Student: The target is the NADPH-dependent FMN reductase from Mammaliicoccus sciuri.

Target sequence: MTNILIILGSATVNSHTLCLGRFIESELNKFDDINVELIDLCELNLPFANPKYHHNPEDYPNKEVQYLVKAVNNADSIILGSPNYHGSYSALLKNALDILNMDNFKNRPVGIISNSGGLRSTEPITQMRLVVRNLLGLAIPNQISTCRSDYSINNETGEVTLISNDIKMRVNNFIGDIVNISQMMNYKDLA

Starting minibinder: SFSFEPLIGKDAKDLSLEETIEFLEEMKRRAEEDAEDGYSNFDLADYYRLAFYVLKAYEARERR

Backbone model:
């Protein structure tokens, strides 16, 4: 059984980033040997990262942090996703990553996704790769960058739907890479 | 999923060394193609670091 954790850093509910993350979660659920959990950080009231707890994030008194730390420690691999905020990823995601440390990420495969509100951009993923490297995570080469035209919004309900067949096919390849790498890696074998 | 058909009935950890290398090479080739198409900014350093640790994990399993 392979445990995959999706962490999304959109600052808004019902975001395009959440839509992409939910599609990935749905596709992962088609695999018999995969457990997937999705954390949408805007629904999780994390405190600001505190250097007092840097080496022992489990010691935060906050139940939200304890939940996040437990979820990451249970994960064999991680998917990080963020909207494009100023050519970078969100403050919400950065704060979650600052709460966590290298012990949470070391030798775990990491897939990275992003959504831009206008034209397609890979800039936020480039910056997330640097953080993953410093956390000793193993970012996979495949990634998903979406843009506005990949989605449709129902004007009456606000419902966001992923409509791009190219993105759906790319997600299938991205998921395949994560699942196969996760099975090959088993980070505990590197102890 | 379409990307799993070569592994039907087999876990990726049970691939031979040759199959593991072939998978890593195919992953690199697809990432290079995605970068040419504007969907990725493929990072070669991340690929080689990942590939190194995948092969280290393979070696560790073989010693058991």
């Amino acid at each position: 059984m392979t445990n995959i954790l999706i962490i999304l850093g959109s600052a808004t509910v019902n975001s395009h980033t959440l839509c992409l993350g939910r599609f990935i979660e749905s596709e992962l659920n088609k695999f018999d040997d995969i457990n997937v959990e999705l954390i949408d950080l805007c629904e999780l009231n994390l405190p600001f990262a505190n250097p007092k707890y840097h080496h022992n994030p489990e010691d935060y008194p906050n139940k939200e942090v304890q939940y996040l730390v437990k979820a990451v420690n249970n994960a064999d691999s991680i998917i990080l996703g963020s909207p494009n905020y100023h050519g970078s990823y969100s403050a919400l995601l950065k704060n979650a990553l600052d709460i966590l440390n290298m012990d949470n990420f070391k030798n775990r495969p990491v897939g990275i996704i992003s959504n831009s509100g206008g034209l397609r951009s890979t800039e936020p993923i480039t910056q997330m790769r640097l953080v993953v490297r410093n956390l000793l995570g193993l970012a996979i080469p495949n990634q998903i960058s979406t843009c506005r035209s990949d989605y449709s919004i129902n004007n009456e309900t606000g419902e966001v739907t992923l409509i791009s067949n190219d993105i759906k096919m790319r997600v299938n390849n991205f998921i395949g890479d994560i699942v196969n790498i996760s099975q090959m890696m088993n980070y505990k074998d590197l102890a | 999923s379409f990307s799993f058909e070569p592994l039907i009935g087999k876990d990726a950890k049970d691939l031979s060394l040759e199959e593991t290398i072939e998978f890593l090479e195919e992953m690199k080739r697809r990432a290079e193609e995605d970068a040419e198409d504007g969907y990725s900014n493929f990072d070669l350093a991340d690929y080689y670091r990942l590939a190194f640790y995948v092969l280290k994990a393979y070696e560790a399993r073989e010693r058991r």

Tutor: All structures and binding effects here are predicted by computation, not measured in a laboratory.

Student: What do Arg30→Met in the binder's first helix and Asp46→Gly in its second do?

Tutor: This variant is a poorer predicted binder than the start, which remains our reference. Arg30 forms a salt bridge with the target's Asp177, and Asp46 with its Arg129 and Arg133. The uncharged replacements only graze the target, and the binder's Asp43 also loses its bridge to Arg133. Lost charge pairing probably matters, though glycine could also loosen the helix.

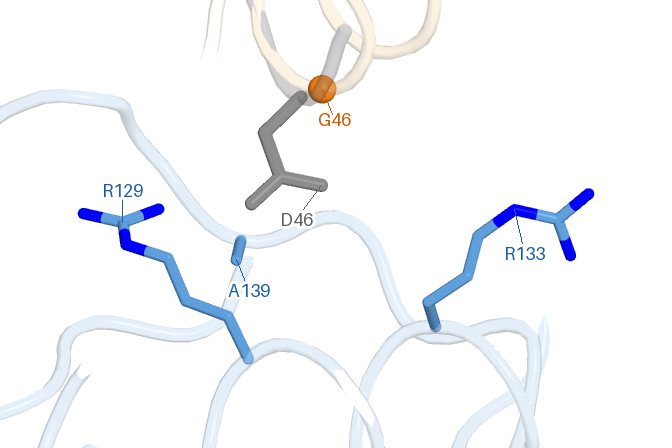
Asp46→Gly beside the target's Arg129, Arg133 and Ala139, with the old side chain gray, the new one orange and target residues blue. The close-ups each come from a single predicted structure, whose polar contacts are dashed; some don't hold up in repeat predictions, and the text doesn't count them.

Student: What about Ala12→Arg in the opening loop, with Asp34→Met in the first helix?

Tutor: Together they are expected to hurt. Arg12 gains a hydrogen bond to the target's Asn180 but loses alanine's backbone bond to Gln183. Met34 rests against the target's Asn142 and Gln143, giving up aspartate's salt bridge with Arg170. Either exchange could be responsible.

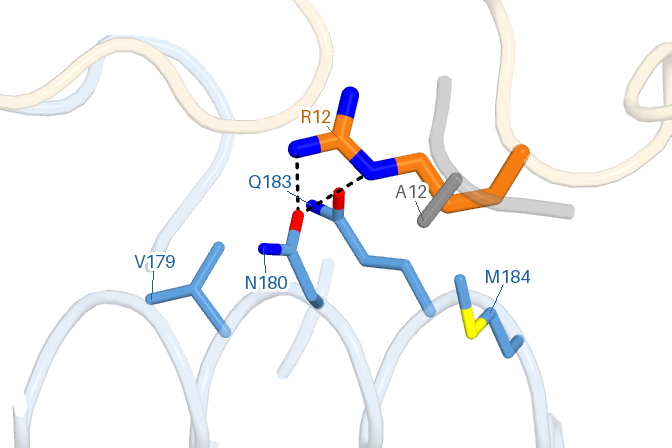
Ala12→Arg with the target's Val179, Asn180, Gln183 and Met184.

Student: And Asp34→Gln with Tyr39→Glu, in the loop between the helices?

Tutor: The pair is predicted to be harmless but no gain, so the reference stays. Gln34 trades the bridge to the target's Arg170 for a hydrogen bond to Asn142. Where tyrosine lies against the target's Arg120 and Arg170, Glu39 forms a salt bridge with the former and a backbone hydrogen bond with the latter. One charge pair may compensate for another.

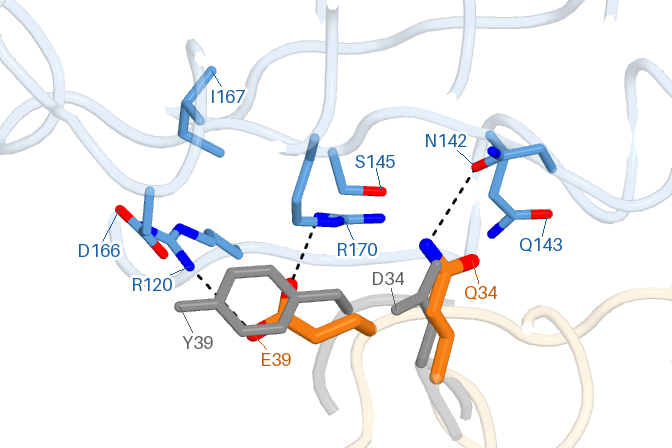
Tyr39→Glu and Asp34→Gln near the target's Arg120, Asn142, Gln143 and Arg170.

Student: How does Lys13→His in the opening loop fare with Leu24→Tyr in the first helix?

Tutor: It makes a far poorer predicted binder. Lys13 only brushes the target's Gln183 and Met184, and Leu24 its Ile181. The variant cannot be placed on the target with confidence, and such faint original contacts don't explain why.

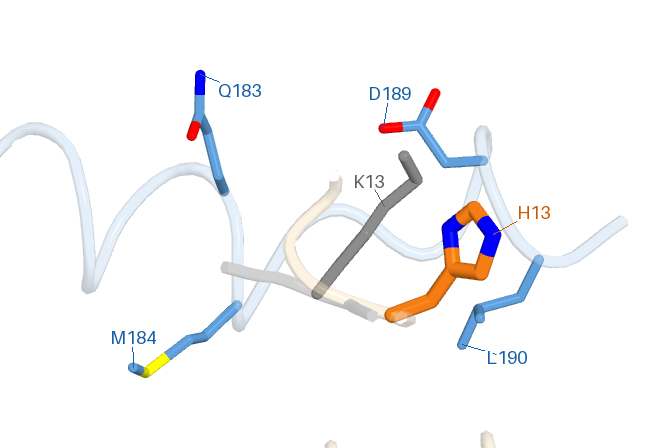
Lys13→His with the target's Gln183, Met184, Asp189 and Leu190.

Student: Suppose the opening loop takes Leu7→Val and Ala12→Pro.

Tutor: Predicted binding is essentially unchanged, and neither mutation is kept. The shorter Val7 loses leucine's contact with the target's Asn180. Pro12 sits against Asn180, Gln183 and Met184 as alanine does, though without the backbone bond to Gln183.

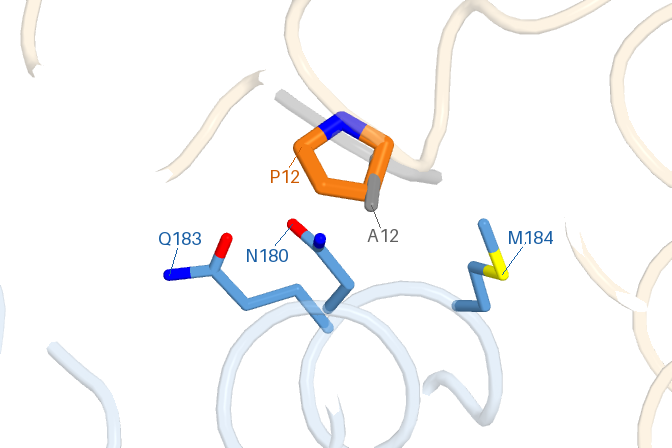
Ala12→Pro beside the target's Asn180, Gln183 and Met184.

Student: What if Ala12→Pro comes with Ser40→Ile in the connecting loop?

Tutor: That is a better predicted binder and becomes the reference, carrying both mutations forward. Pro12 again keeps alanine's packing without its hydrogen bond. Ile40 meets the target's Gln143 as serine does, while the binder's Asn41 loses contacts with Thr122 and Gln143. The contacts show no obvious gain. Proline may stiffen its loop and isoleucine may bury more surface, but neither mutation appears alone.

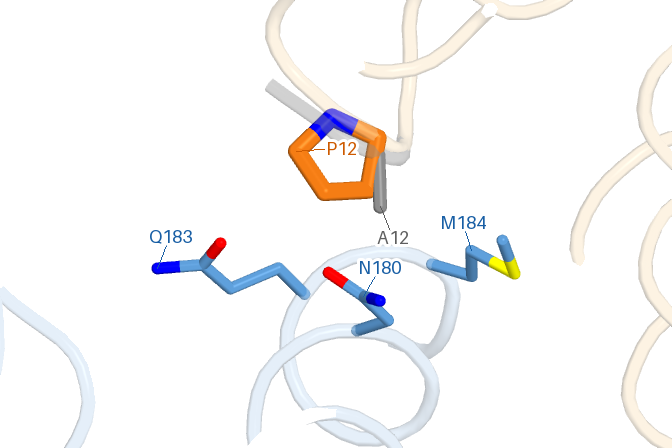
Ala12→Pro against the target's Asn180, Gln183 and Met184.

Student: How about Phe23→Trp in the first helix and Phe42→Val in the connecting loop?

Tutor: They are predicted to be harmful. Trp23 retains phenylalanine's contacts with the target's Asn180, Ile181 and Met184 and reaches Asp177 too. Val42, however, loses the ring's contact with the target's Pro141, and the binder's Asn41 loses its hydrogen bond to Thr126. Aromatic rings stack well on proline, so the smaller valine is a plausible cause.

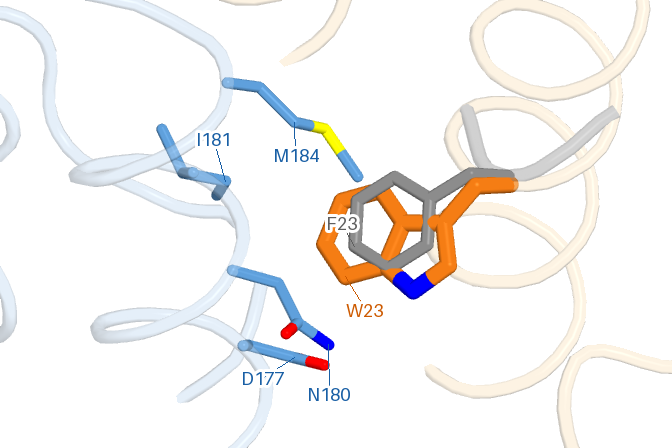
Phe23→Trp among the target's Asp177, Asn180, Ile181 and Met184.

Student: And Phe42→Leu together with Asp46→Asn?

Tutor: These are expected to hurt badly. Leucine also fails to hold the target's Pro141. Asn46 hydrogen-bonds to the backbone of the target's Ala139 but loses the salt bridges to Arg129 and Arg133. Since asparagine is nearly aspartate's shape, charge seems important here, though the missing ring may share the blame.

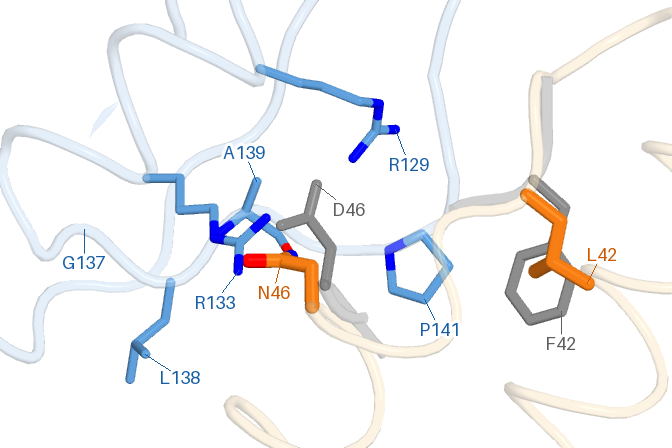
Asp46→Asn and Phe42→Leu near the target's Arg129, Arg133, Ala139 and Pro141.

Student: What happens with Phe23→Ile and, at the binder's C-terminus, Arg64→Leu?

Tutor: The result is a poorer predicted binder. Ile23 keeps the target's Met184 but no longer covers Asn180 or Ile181. Leu64 touches the target's Leu190 in place of arginine's salt bridge with Asp189. Less coverage and less charge pairing could each contribute.

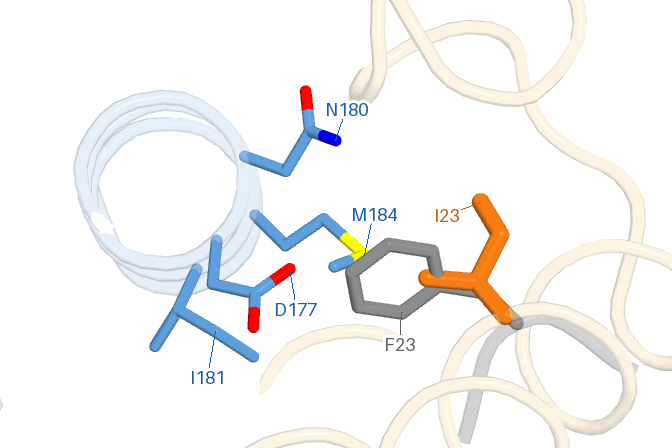
Phe23→Ile with the target's Asp177, Asn180, Ile181 and Met184.

Student: What of Phe2→Met near the N-terminus and Arg49→Ile in the second helix?

Tutor: The combination is predicted to be very harmful. Position 2 only skims the target either way. Arg49 lies on the target's Leu138 and hydrogen-bonds to the backbone of Gly137, whereas Ile49 just rests against Arg133. Isoleucine's side chain cannot donate that bond, making it the likelier cause.

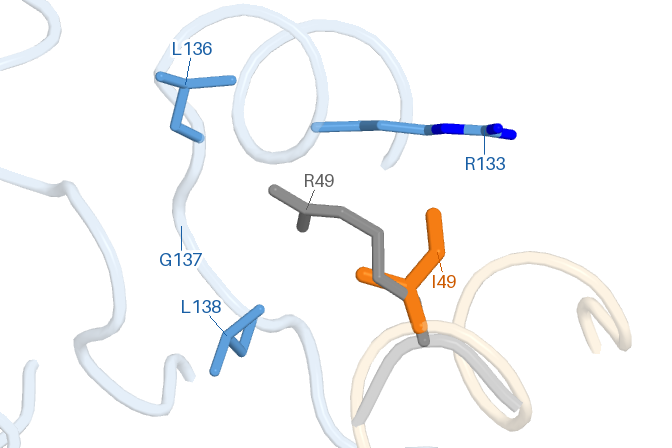
Arg49→Ile beside the target's Arg133, Leu136, Gly137 and Leu138.

Student: And Phe23→Tyr with Arg61→Lys, late in the second helix?

Tutor: This pair is expected to help, and both mutations enter the reference. Tyr23 preserves the packing on the target's Asn180, Ile181 and Met184 and adds hydrogen bonds to Asp177 and Asn180. Lys61 loses arginine's bond to the Met184 backbone, while the binder's Phe2 settles onto Asn180 and Met184. Tyrosine's hydroxyl is an appealing explanation, as this patch mixes greasy and polar groups, but its effect isn't isolated.

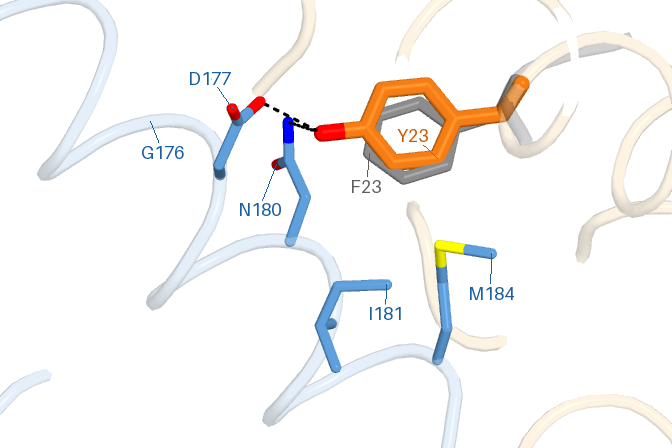
Phe23→Tyr among the target's Gly176, Asp177, Asn180, Ile181 and Met184.

Student: How do Asp14→Glu in the opening loop and Ala45→Glu in the second helix compare?

Tutor: They give a poorer predicted binder. Position 14 has no stable target contact before or after. Glu45 forms a salt bridge with the target's Arg133, which alanine scarcely reaches, so the contacts don't readily explain the outcome. Placing another acid near the binder's Asp43 and Asp46 might carry a cost.

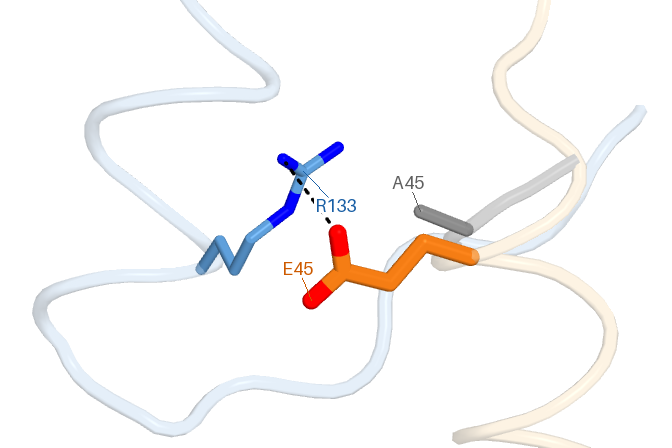
Ala45→Glu next to the target's Arg133.

Student: What about Phe2→Gly with Tyr53→Glu in the second helix?

Tutor: Expect them to hurt. Glycine gives up Phe2's packing on the target's Asn180 and Met184. Glu53 touches the target's Asn107 and Leu138 but loses tyrosine's contact with Leu190. A carboxylate probably suits this leucine surface less well than a ring, though either mutation could matter.

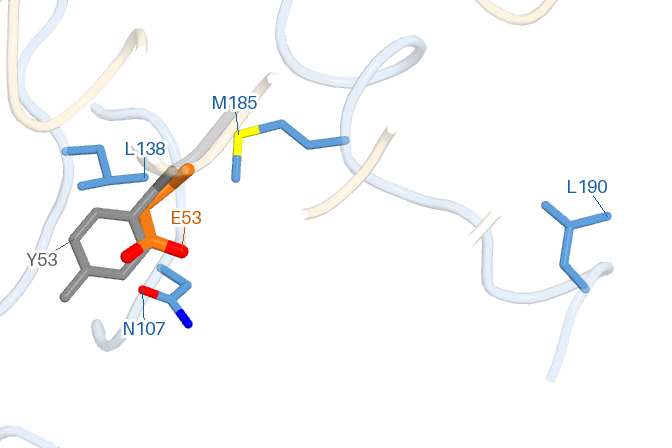
Tyr53→Glu with the target's Asn107, Leu138, Met185 and Leu190.

Student: And Ser1→Gln with Ser3→Tyr at the N-terminus?

Tutor: These are predicted to be harmful. Gln1 loses serine's backbone hydrogen bond to the target's Asn180. Tyr3 reaches the target's Asn173, where serine has no lasting contact, but the binder's Phe2 leaves Met184. The larger side chains may shift how the tail lies.

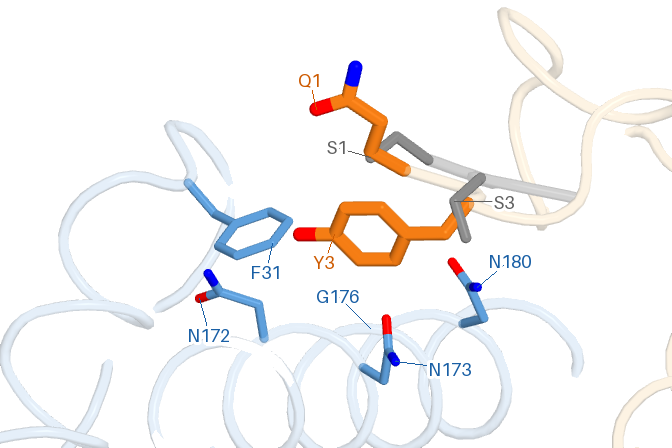
Ser1→Gln and Ser3→Tyr near the target's Phe31, Asn173 and Asn180.

Student: What do Phe42→Tyr and Asp43→Asn do in the connecting loop?

Tutor: They make a much poorer predicted binder. Tyr42 still lies on the target's Pro141. Asp43 contacts the target's Arg129 and forms a salt bridge with Arg133, but neutral Asn43 hardly meets either. The binder's Phe2 also loses its packing. The lost charge looks the likelier cause, although the added hydroxyl can't be cleared.

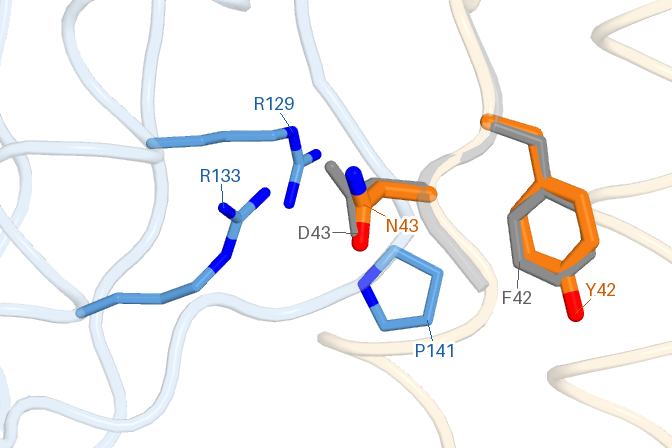
Asp43→Asn and Phe42→Tyr beside the target's Arg129, Arg133 and Pro141.

Student: How about Tyr23→Gln with Ile40→Leu?

Tutor: That is expected to hurt a great deal. Leu40 keeps isoleucine's contact with the target's Gln143. Gln23 holds only the target's Met184, losing the hydrogen bonds to Asp177 and Asn180 and the packing on Asn180 and Ile181. The binder's Phe2 comes away too. Polarity without a ring seems insufficient at position 23.

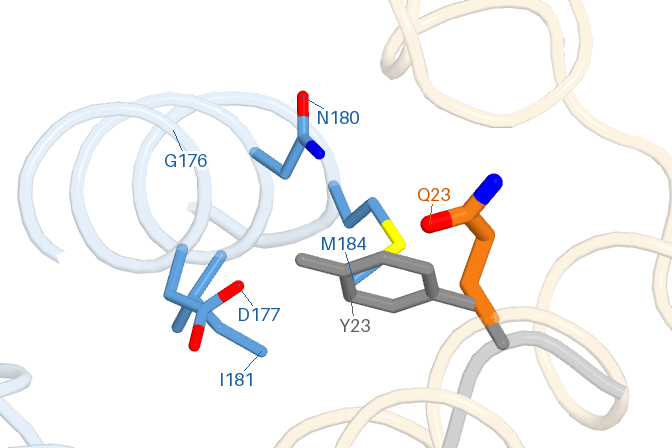
Tyr23→Gln with the target's Gly176, Asp177, Asn180, Ile181 and Met184.

Student: Which design is best overall?

Tutor: The one carrying Ala12→Pro, Phe23→Tyr, Ser40→Ile and Arg61→Lys. It is a far better predicted binder than the start, with a confidently modelled interface.

Final sequence: SFSFEPLIGKDPKDLSLEETIEYLEEMKRRAEEDAEDGYINFDLADYYRLAFYVLKAYEAKERR

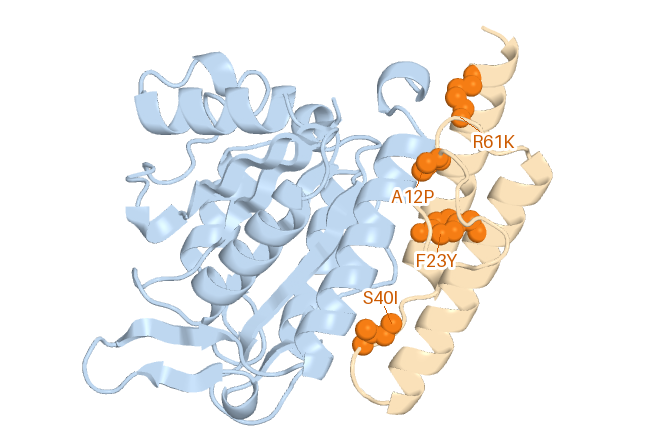
The whole final complex, with the target pale blue, the binder pale orange and side chains that differ from the start as orange spheres.

Student: So what does this target want from a binder?

Tutor: The predictions favor a hydrophobic center bordered by matched charges, though paired mutations leave individual contributions uncertain. The binder's Met27, Phe42, Tyr47, Leu50 and Tyr53 cover the target's Leu138, Ile140, Pro141, Ile181 and Leu190. At binder position 23, tyrosine appears best suited, packing on the target's Ile181 and Met184 while hydrogen-bonding to Asp177 and Asn180. The favored design also has Phe2 and Pro12 against the target's Asn180 and Met184, and Ile40 against Gln143.

Around that center, the predictions favor acids at binder positions 43 and 46, facing the target's Arg129 and Arg133, and arginine at 49 to reach the backbone around Gly137. The binder's Arg30 and Arg64 pair with the target's Asp177 and Asp189. Its Asp34 pairs with Arg170, although an acid at 39 may compensate for its loss.

They argue against neutralizing Asp43 or Asp46, replacing Arg49 with a hydrophobic residue, or removing the rings at 23, 42 and 53. An extra salt bridge, as with Glu45, does not guarantee better predicted binding.